User: The target is a DUF2345 domain-containing protein from Betaproteobacteria, possibly a single domain of it: QNAGIKLFAGKGKVEIQAQSDSIEVTAQKSVKLLSATETIEIAADQEILLTSGGAYIRLKGGAIEIHAPGKIDVKGASHAFSGPASMGYPLPALPTSTHAAAMQYRYHDDEPVQGAKYVATLPDGSTREGVLDSQGRMHLEDVPAGAIKVELGPDARPYARKDTTSNPDYKGERLSEADIDSIINKHGGA

The starting minibinder is: DYILLVHIGPDGWTLYAKDPETDERKVLNPGDRYRFEDRWWPANAEPNDDDPRTGSVWLIQLPDD

The two are predicted to dock like this:
């Protein structure tokens, strides 16, 4: 069976973001970055470092270092050295703030769901666990931007609901993953 | 600020944005936003087919304006 992974967009772009932490790409063999018809742009607020075999090129603090233990070979039709110049590059403003999320769970007759265990999966994939209080409440702090999934287990009490009344407010619809992505892109994408 | 009220009923789960001080509630359609701590949060609920007392709620914290 095929053990590889493919990311593929037949139309539109592929976008990868880590909004509060790093993206790490590591390969046992090669890493290739190719743009067949346009550009590759690499920009960072603090530093860009390229290194191999003791040689490096570093862009940091408005300076460029080109250092090697061996030969630095510069070939071209001509070479020009001029005074200083700079370019502004606006980096995207990704959401870096966190906020609280508060929820309450009740049965249709407004009786609180008590003592049910919950597991919240945060946008970074981490989990938080807890138990609803006597009023059916839970509170999450320091939640980053993105989707949160809260899984609710059963009420721990031997409770038998008297549940014969339909809720006229019930809509019956759920958001698909595509709908969720659309909401995030509409309000948070560049 | 509103809180998210998850209402578990015979038809399924209904979501409300609830004012905890006045107990006023507004029904949330799928993807409707509710406000908490000056942020807008769309929400969705997915009760389990085999035990509708349990299930999942999705919340989406939107980036800063």
């Amino acid at each position: 069976q095929n053990a590889g992974i493919k990311l593929f967009a037949g139309k539109g772009k592929v976008e990868i973001q880590a909004q509060s932490d790093s993206i790490e790409v590591t390969a046992q063999k090669s890493v290739k970055l190719l743009s067949a018809t346009e550009t590759i742009e690499i920009a960072a607020d603090q530093e860009i470092l390229l290194t191999s075999g003791g040689a490096y090129i570093r862009l940091k603090g408005g300076a460029i270092e080109i250092h090697a233990p061996g030969k630095i070979d510069v070939k071209g039709a001509s070479h020009a050295f001029s005074g200083p110049a700079s370019m502004g590059y606006p980096l995207p403003a990704l959401p870096t703030s966190t906020h609280a999320a508060a929820m309450q769970y009740r049965y249709h007759d407004d009786e609180p769901v008590q003592g049910a265990k919950y597991v919240a999966t945060l946008p970074d994939g981490s989990t938080r666990e807890g138990v609803l209080d006597s009023q059916g409440r839970m509170h999450l702090e320091d939640v980053p931007a993105g989707a949160i999934k809260v899984e609710l287990g059963p009420d721990a009490r031997p409770y038998a609901r008297k549940d014969t009344t339909s809720n006229p407010d019930y809509k019956g619809e759920r958001l698909s993953e595509a709908d969720i992505d659309s909401i995030i892109n509409k309000h948070g994408g560049a | 600020d509103y809180i998210l009220l998850v209402h578990i009923g015979p038809d399924g789960w209904t979501l409300y944005a609830k004012d905890p001080e006045t107990d006023e509630r507004k029904v949330l359609n799928p993807g409707d936003r509710y406000r908490f701590e000056d942020r807008w949060w769309p929400a969705n609920a997915e009760p389990n087919d085999d035990d509708p007392r349990t299930g999942s709620v999705w919340l989406i914290q939107l980036p800063d304006d």

Reply: Every structure and binding effect here is computed, and none is measured.

User: The first candidate puts alanine in place of the binder's Gly9, aspartate in place of Asn44 and leucine in place of Glu46. Gly9 grazes the target's His108 and Arg161, the other two rest against its Arg174, and Asn44 also packs on Leu175 and hydrogen-bonds to its backbone.

Reply: Computed binding goes down sharply, and no reliable complex emerges. Losing polar side chains suited to the target's Arg174 and Leu175 may matter, but three swaps share the blame.

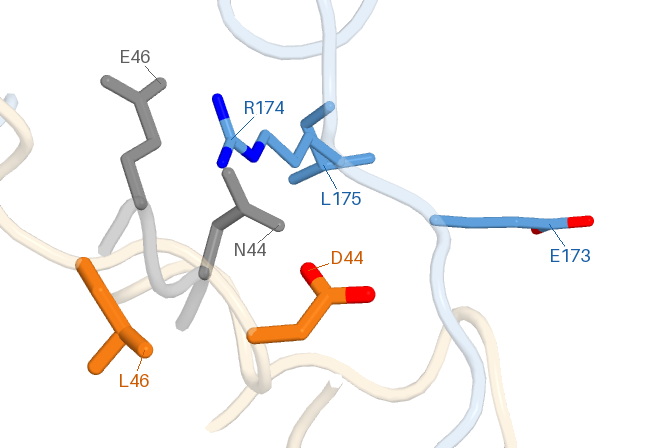
Aspartate in place of Asn44 and leucine in place of Glu46 near the target's Arg174 and Leu175, with old side chains gray, new ones orange and target residues blue. Only one of the repeated predictions is pictured each time, with dashes for its possible hydrogen bonds; the text follows the consensus of the predictions, so the two can differ.

User: What about valine in place of Leu5, glutamine in place of Ser56 and glutamate in place of Asp64? Leu5 lies on the target's Gln104 and Arg106, Ser56 touches its Lys149, and Asp64 hydrogen-bonds to its Ser97.

Reply: This is far inferior by the score, with no dependable placement. Each swap changes a side chain's reach, but their effects cannot be separated.

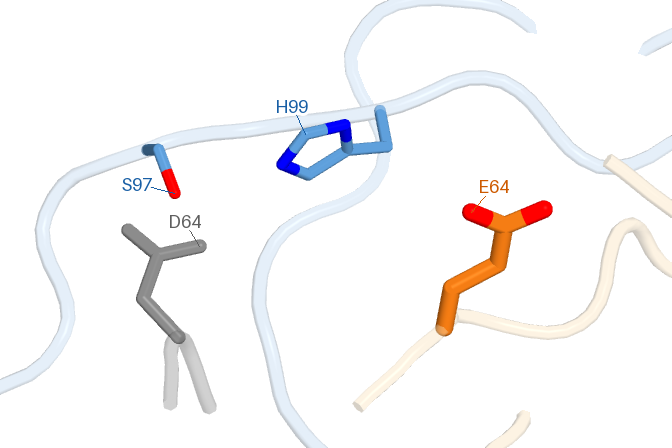
Glutamate in place of Asp64, beside the target's Ser97 and His99.

User: And proline in place of Gly31, a loop residue that brushes the target's Leu175 and Ile183?

Reply: It is predicted to be very harmful, leaving the binder's position uncertain. The loop may need a backbone shape that glycine allows and proline forbids.

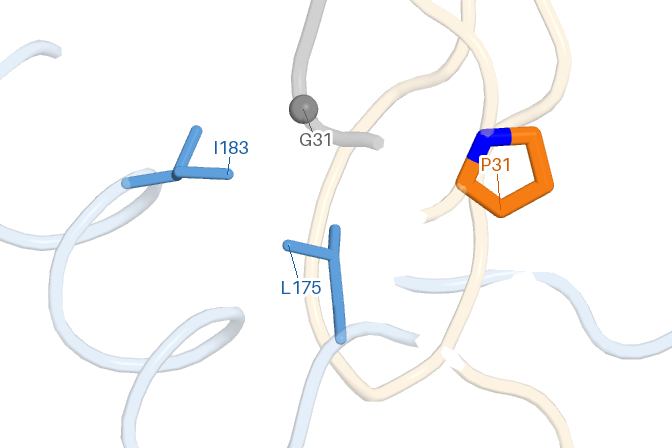
Proline in place of Gly31, near the target's Leu175 and Ile183.

User: Next come proline in place of Asp11, methionine in place of Lys18 and asparagine in place of Arg39. On the target, Asp11 hydrogen-bonds to Ser166, Asn167 and Tyr170, Lys18 to Gln104, and Arg39 to His99.

Reply: Computed binding drops steeply, without a trustworthy complex. Disturbing three hydrogen-bonding sites at once is a plausible cause.

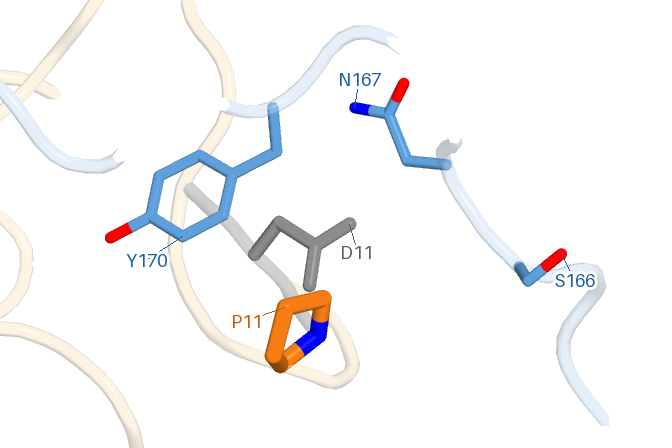
Proline in place of Asp11, with the target's Ser166, Asn167 and Tyr170.

User: How does glycine in place of Pro52 fare? That loop proline has no lasting contact with the target.

Reply: The candidate is much inferior by the score and finds no convincing fit. Contacts don't explain this; perhaps proline stiffens the loop leading into the binder's last strand.

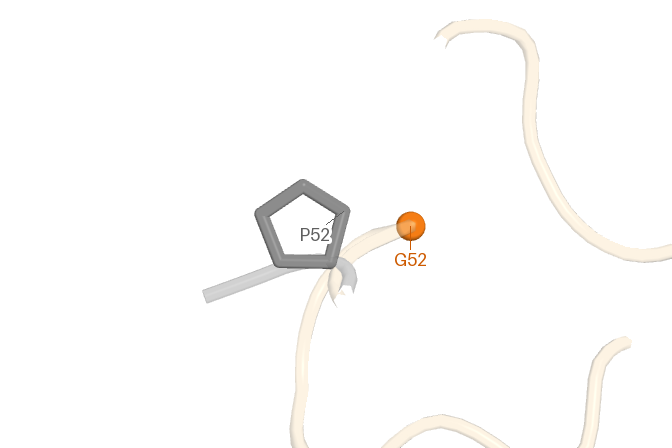
Glycine in place of Pro52, with no target residue near enough to draw.

User: Consider threonine in place of Val57, which packs against the target's Met103 and pairs its backbone with Val150.

Reply: Computed binding falls a long way, and the complex becomes uncertain. Threonine has nearly valine's shape, so the likely problem is a hydroxyl in a greasy spot.

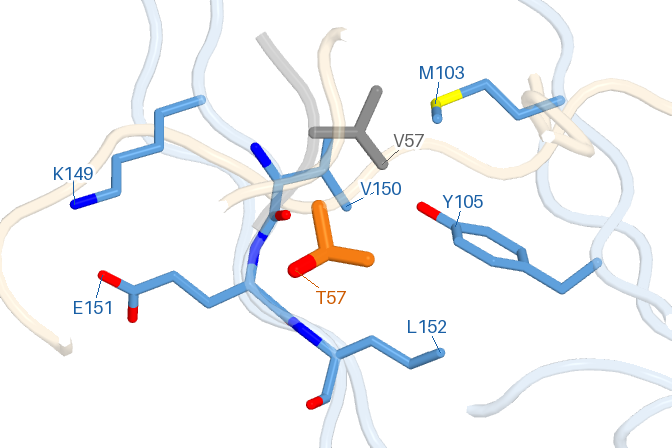
Threonine in place of Val57, among the target's Met103, Val150 and Leu152.

User: What of histidine in place of Gln61? The glutamine touches the target's His99 and Ala145 and hydrogen-bonds to the backbone of its Val143, Pro144 and Gly146.

Reply: That swap is predicted to be severely harmful, with no settled docking. A rigid ring probably cannot reach the backbone groups that a flexible amide does.

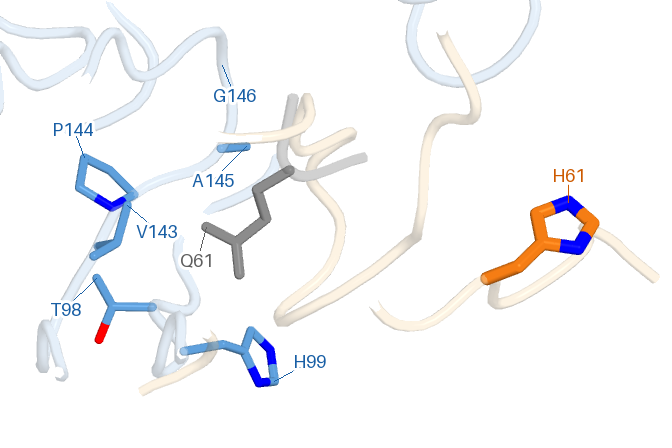
Histidine in place of Gln61, by the target's His99, Val143, Pro144 and Ala145.

User: Now take arginine in place of His7, tyrosine in place of Phe36 and aspartate in place of Glu37. His7 packs on the target's Tyr107 and His108 and hydrogen-bonds to their backbone. Phe36 covers its Ala100 to Ala102, while Glu37 skims His99 and Ala100.

Reply: Computed binding goes up, and this becomes the parent. Arg7 packs on the target's His108 but gives up the hydrogen bonds, Tyr36 covers the same alanines, and Asp37 hydrogen-bonds to the target's His99. That bond may contribute, though no swap is isolated.

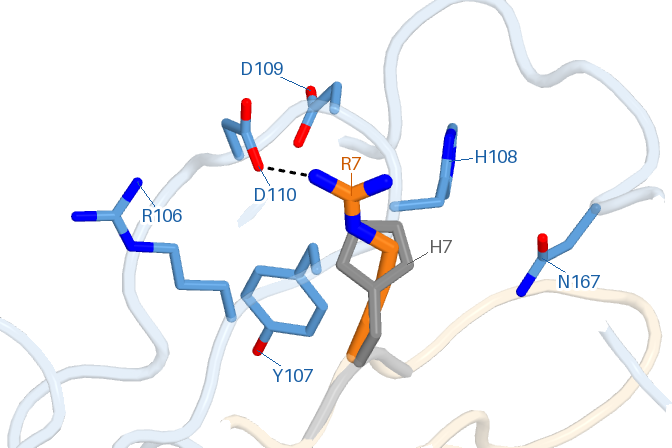
Arginine in place of His7, alongside the target's Tyr107, His108 and Asp110.

User: What happens with aspartate in place of Gly9, which only grazes the target's His108?

Reply: It is predicted to be very helpful and is carried forward. Asp9 packs against the target's Asn167 and hydrogen-bonds to it, and the binder's Asp23 gains a salt bridge to the target's Arg106. A short polar side chain apparently anchors a loop that glycine cannot reach.

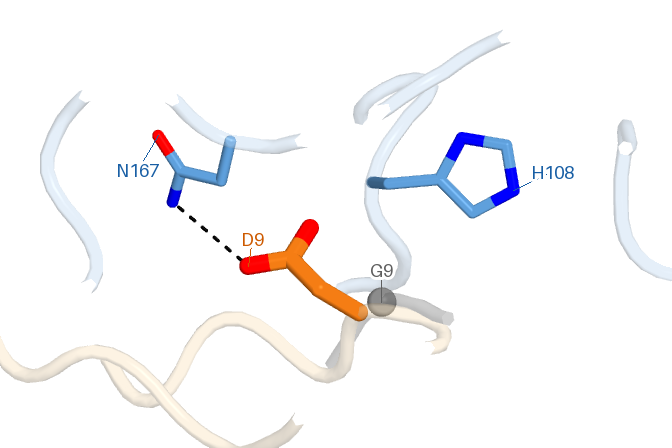
Aspartate in place of Gly9, with the target's His108 and Asn167.

User: Another candidate has aspartate in place of Pro10, tryptophan in place of Ser56 and valine in place of Leu59. On the target, Pro10 meets His108 and Arg161, Ser56 meets Lys149, and Leu59 packs on Met103 while pairing with Ile148's backbone.

Reply: By the score it is far inferior to the parent, and its placement is unreliable. A looser loop, crowding or thinner hydrophobic packing could each be responsible.

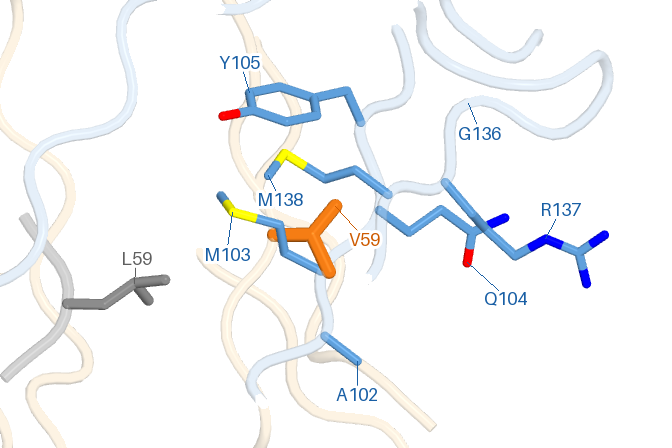
Valine in place of Leu59, near the target's Ala102, Met103 and Met138.

User: And arginine in place of Lys18, which hydrogen-bonds to the target's Gln104 near the like-charged Arg106?

Reply: The swap is predicted to be harmless, with no real gain, so the parent stays. Arg18 keeps both the hydrogen bond and the charge neighbor, which likely explains the tie.

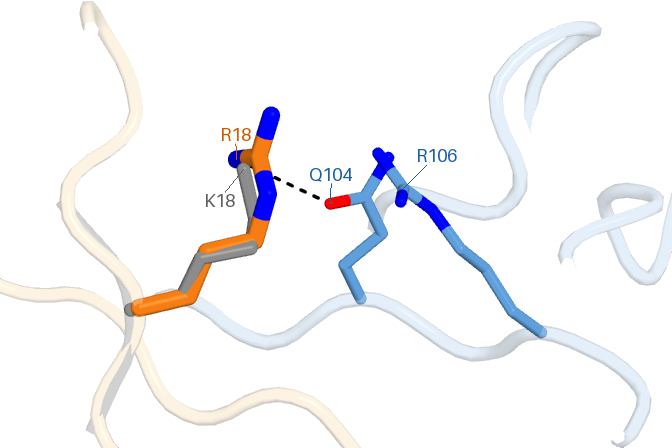
Arginine in place of Lys18, facing the target's Gln104 and Arg106.

User: Suppose we have tryptophan in place of Ile8 and tyrosine in place of Ser56. Ile8 packs on the target's Tyr107 and pairs with the backbone of Arg106 and His108; Ser56 touches its Lys149.

Reply: Computed binding goes down heavily, with no credible arrangement. Either large ring might disrupt the strand pairing.

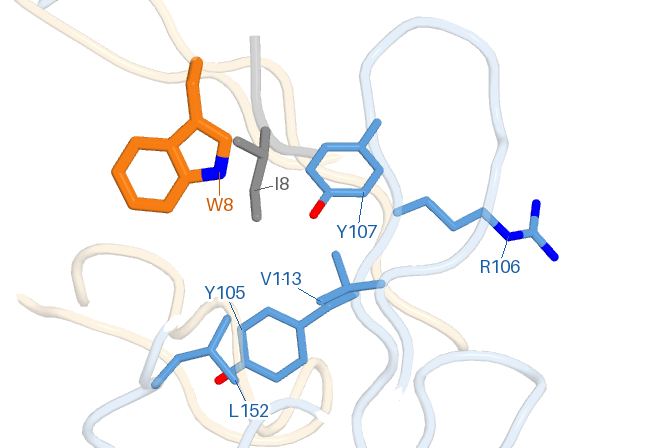
Tryptophan in place of Ile8, amid the target's Tyr105, Tyr107 and Leu152.

User: What about valine in place of Lys18, the hydrogen-bond partner of the target's Gln104?

Reply: This is predicted to be strongly harmful, and no clear complex forms. Since arginine is tolerated, a long hydrogen-bond donor seems to matter more than relieving repulsion from the target's Arg106.

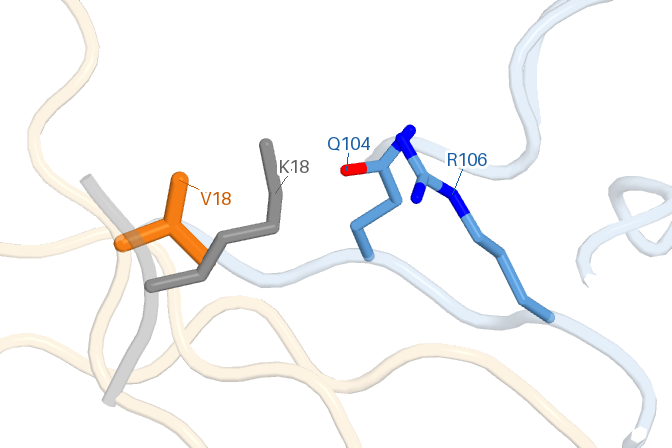
Valine in place of Lys18, opposite the target's Gln104 and Arg106.

User: How about aspartate in place of Pro47, which leans on the target's Arg174?

Reply: It is greatly inferior by the score, and the docking is doubtful despite the opposite charges. Proline may be holding the binder's local shape, but the contacts don't settle it.

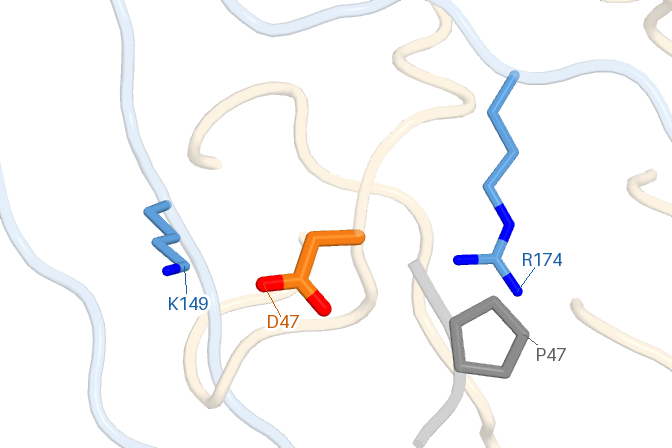
Aspartate in place of Pro47, near the target's Lys149 and Arg174.

User: Try glutamine in place of each of Tyr36, Glu46 and Leu59. In the parent, Tyr36 covers the target's Ala100 to Ala102 and hydrogen-bonds to His139, Glu46 brushes its Arg174, and Leu59 packs on its Met103.

Reply: Computed binding plunges, leaving no reliable complex. Making two packing residues more polar is a likely cause, though none of the three is tested alone.

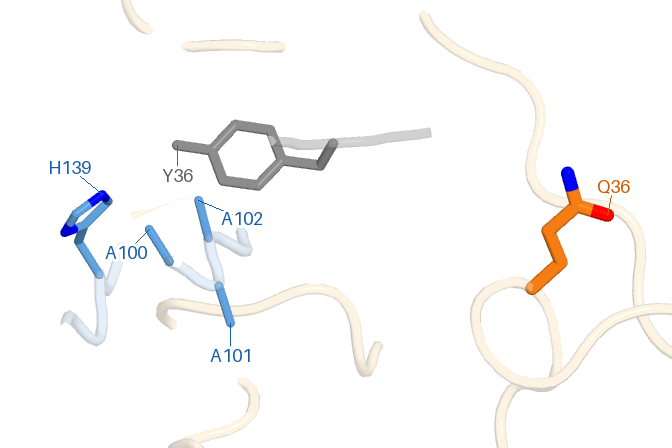
Glutamine in place of Tyr36, over the target's Ala100 to Ala102 and His139.

User: Then there is asparagine in place of Ser56 with glutamine in place of Ile60. Ser56 touches the target's Lys149, and Ile60 its Ala147, Ile180 and Ile184.

Reply: The pair is level with the parent by the score and is not kept. Asn56 still meets the target's Lys149, and Gln60 retains Ala147 and Ile184 while losing Ile180. Both sites may be exposed enough to accept an amide.

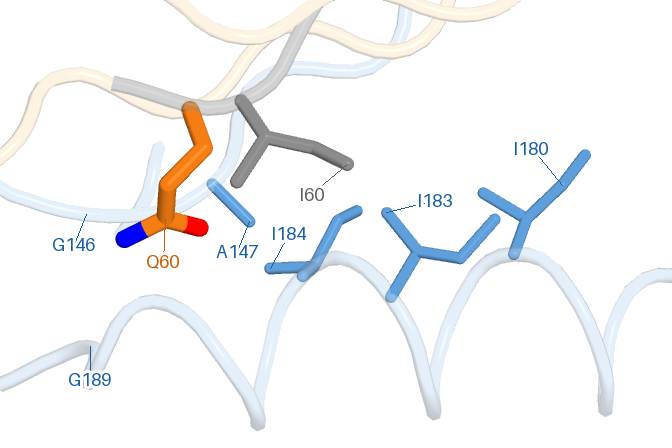
Glutamine in place of Ile60, by the target's Ala147, Ile180 and Ile184.

User: What do glutamine in place of Asp37 and isoleucine in place of Pro42 do? Asp37 touches the target's His99 and Ala100 and hydrogen-bonds to Ala100's backbone, while Pro42 just reaches its Ile183.

Reply: Together they are predicted to be helpful, giving a new parent. Gln37 keeps only packing on the target's Ala100, Ile42 settles against its Ile183, and the binder's Arg7 gains a salt bridge to the target's Asp110. Better hydrophobic contact with the helix may outweigh the lost hydrogen bonds, but the credit is shared.

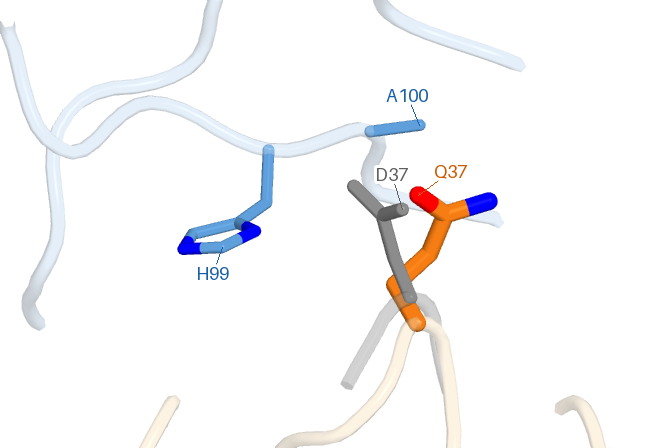
Glutamine in place of Asp37, beside the target's His99 and Ala100.

User: And aspartate in place of Glu46 with glutamate in place of Leu59? Glu46 rests on the target's Arg174, and Leu59 pairs with the backbone of its Ile148.

Reply: Computed binding goes far down, with no secure placement. A charge in the hydrophobic surroundings of position 59 is a suspect, as is the shorter reach at 46.

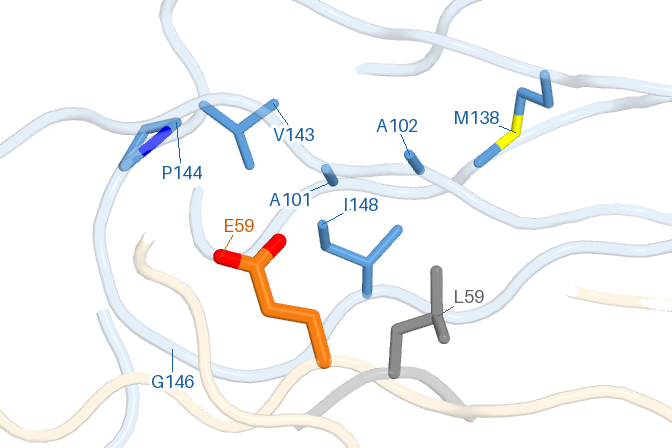
Glutamate in place of Leu59, among the target's Ala101, Met138, Val143 and Ile148.

User: Which design comes out best, and what does this target want?

Reply: The best carries Arg7, Asp9, Tyr36, Gln37 and Ile42. It is far superior to the start by the score, and its predicted interface is confident: DYILLVRIDPDGWTLYAKDPETDERKVLNPGDRYRYQDRWWIANAEPNDDDPRTGSVWLIQLPDD

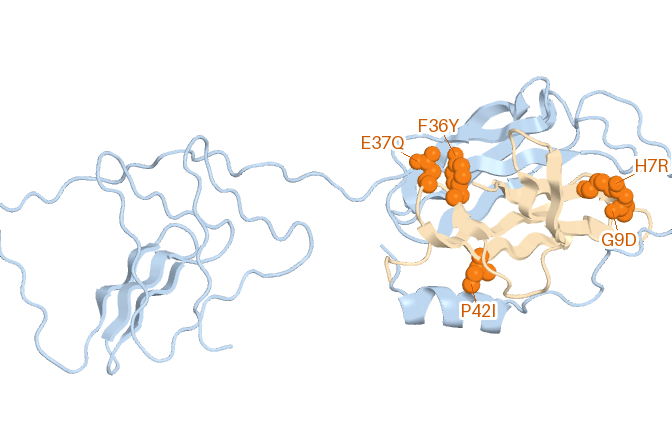
The final complex, with the target pale blue, the binder pale orange and changed side chains as orange spheres.

The predictions favor two paired strands: binder residues 4 to 8 along the target's Gln104 to His108, and 55 to 61 along its Gly146 to Leu152. They favor nonpolar Val57 against the target's Met103 and Gln61 near its Ala145. Around these, they favor a short hydrogen-bonding residue, Asp9, for the target's Asn167, and lysine or arginine at binder position 18 for its Gln104. With less certainty, they favor Arg7 near the target's Asp110, an aromatic at 36 over its alanines, and Ile42 against its Ile183.

They disfavor a hydroxyl at binder position 57, histidine at 61, valine at 18, and replacing the probable shape-setters Gly31, Pro47 and Pro52. Bulky rings at 8 or 56 and replacements of Glu46 or Leu59 also look risky, though that evidence comes only from combined swaps.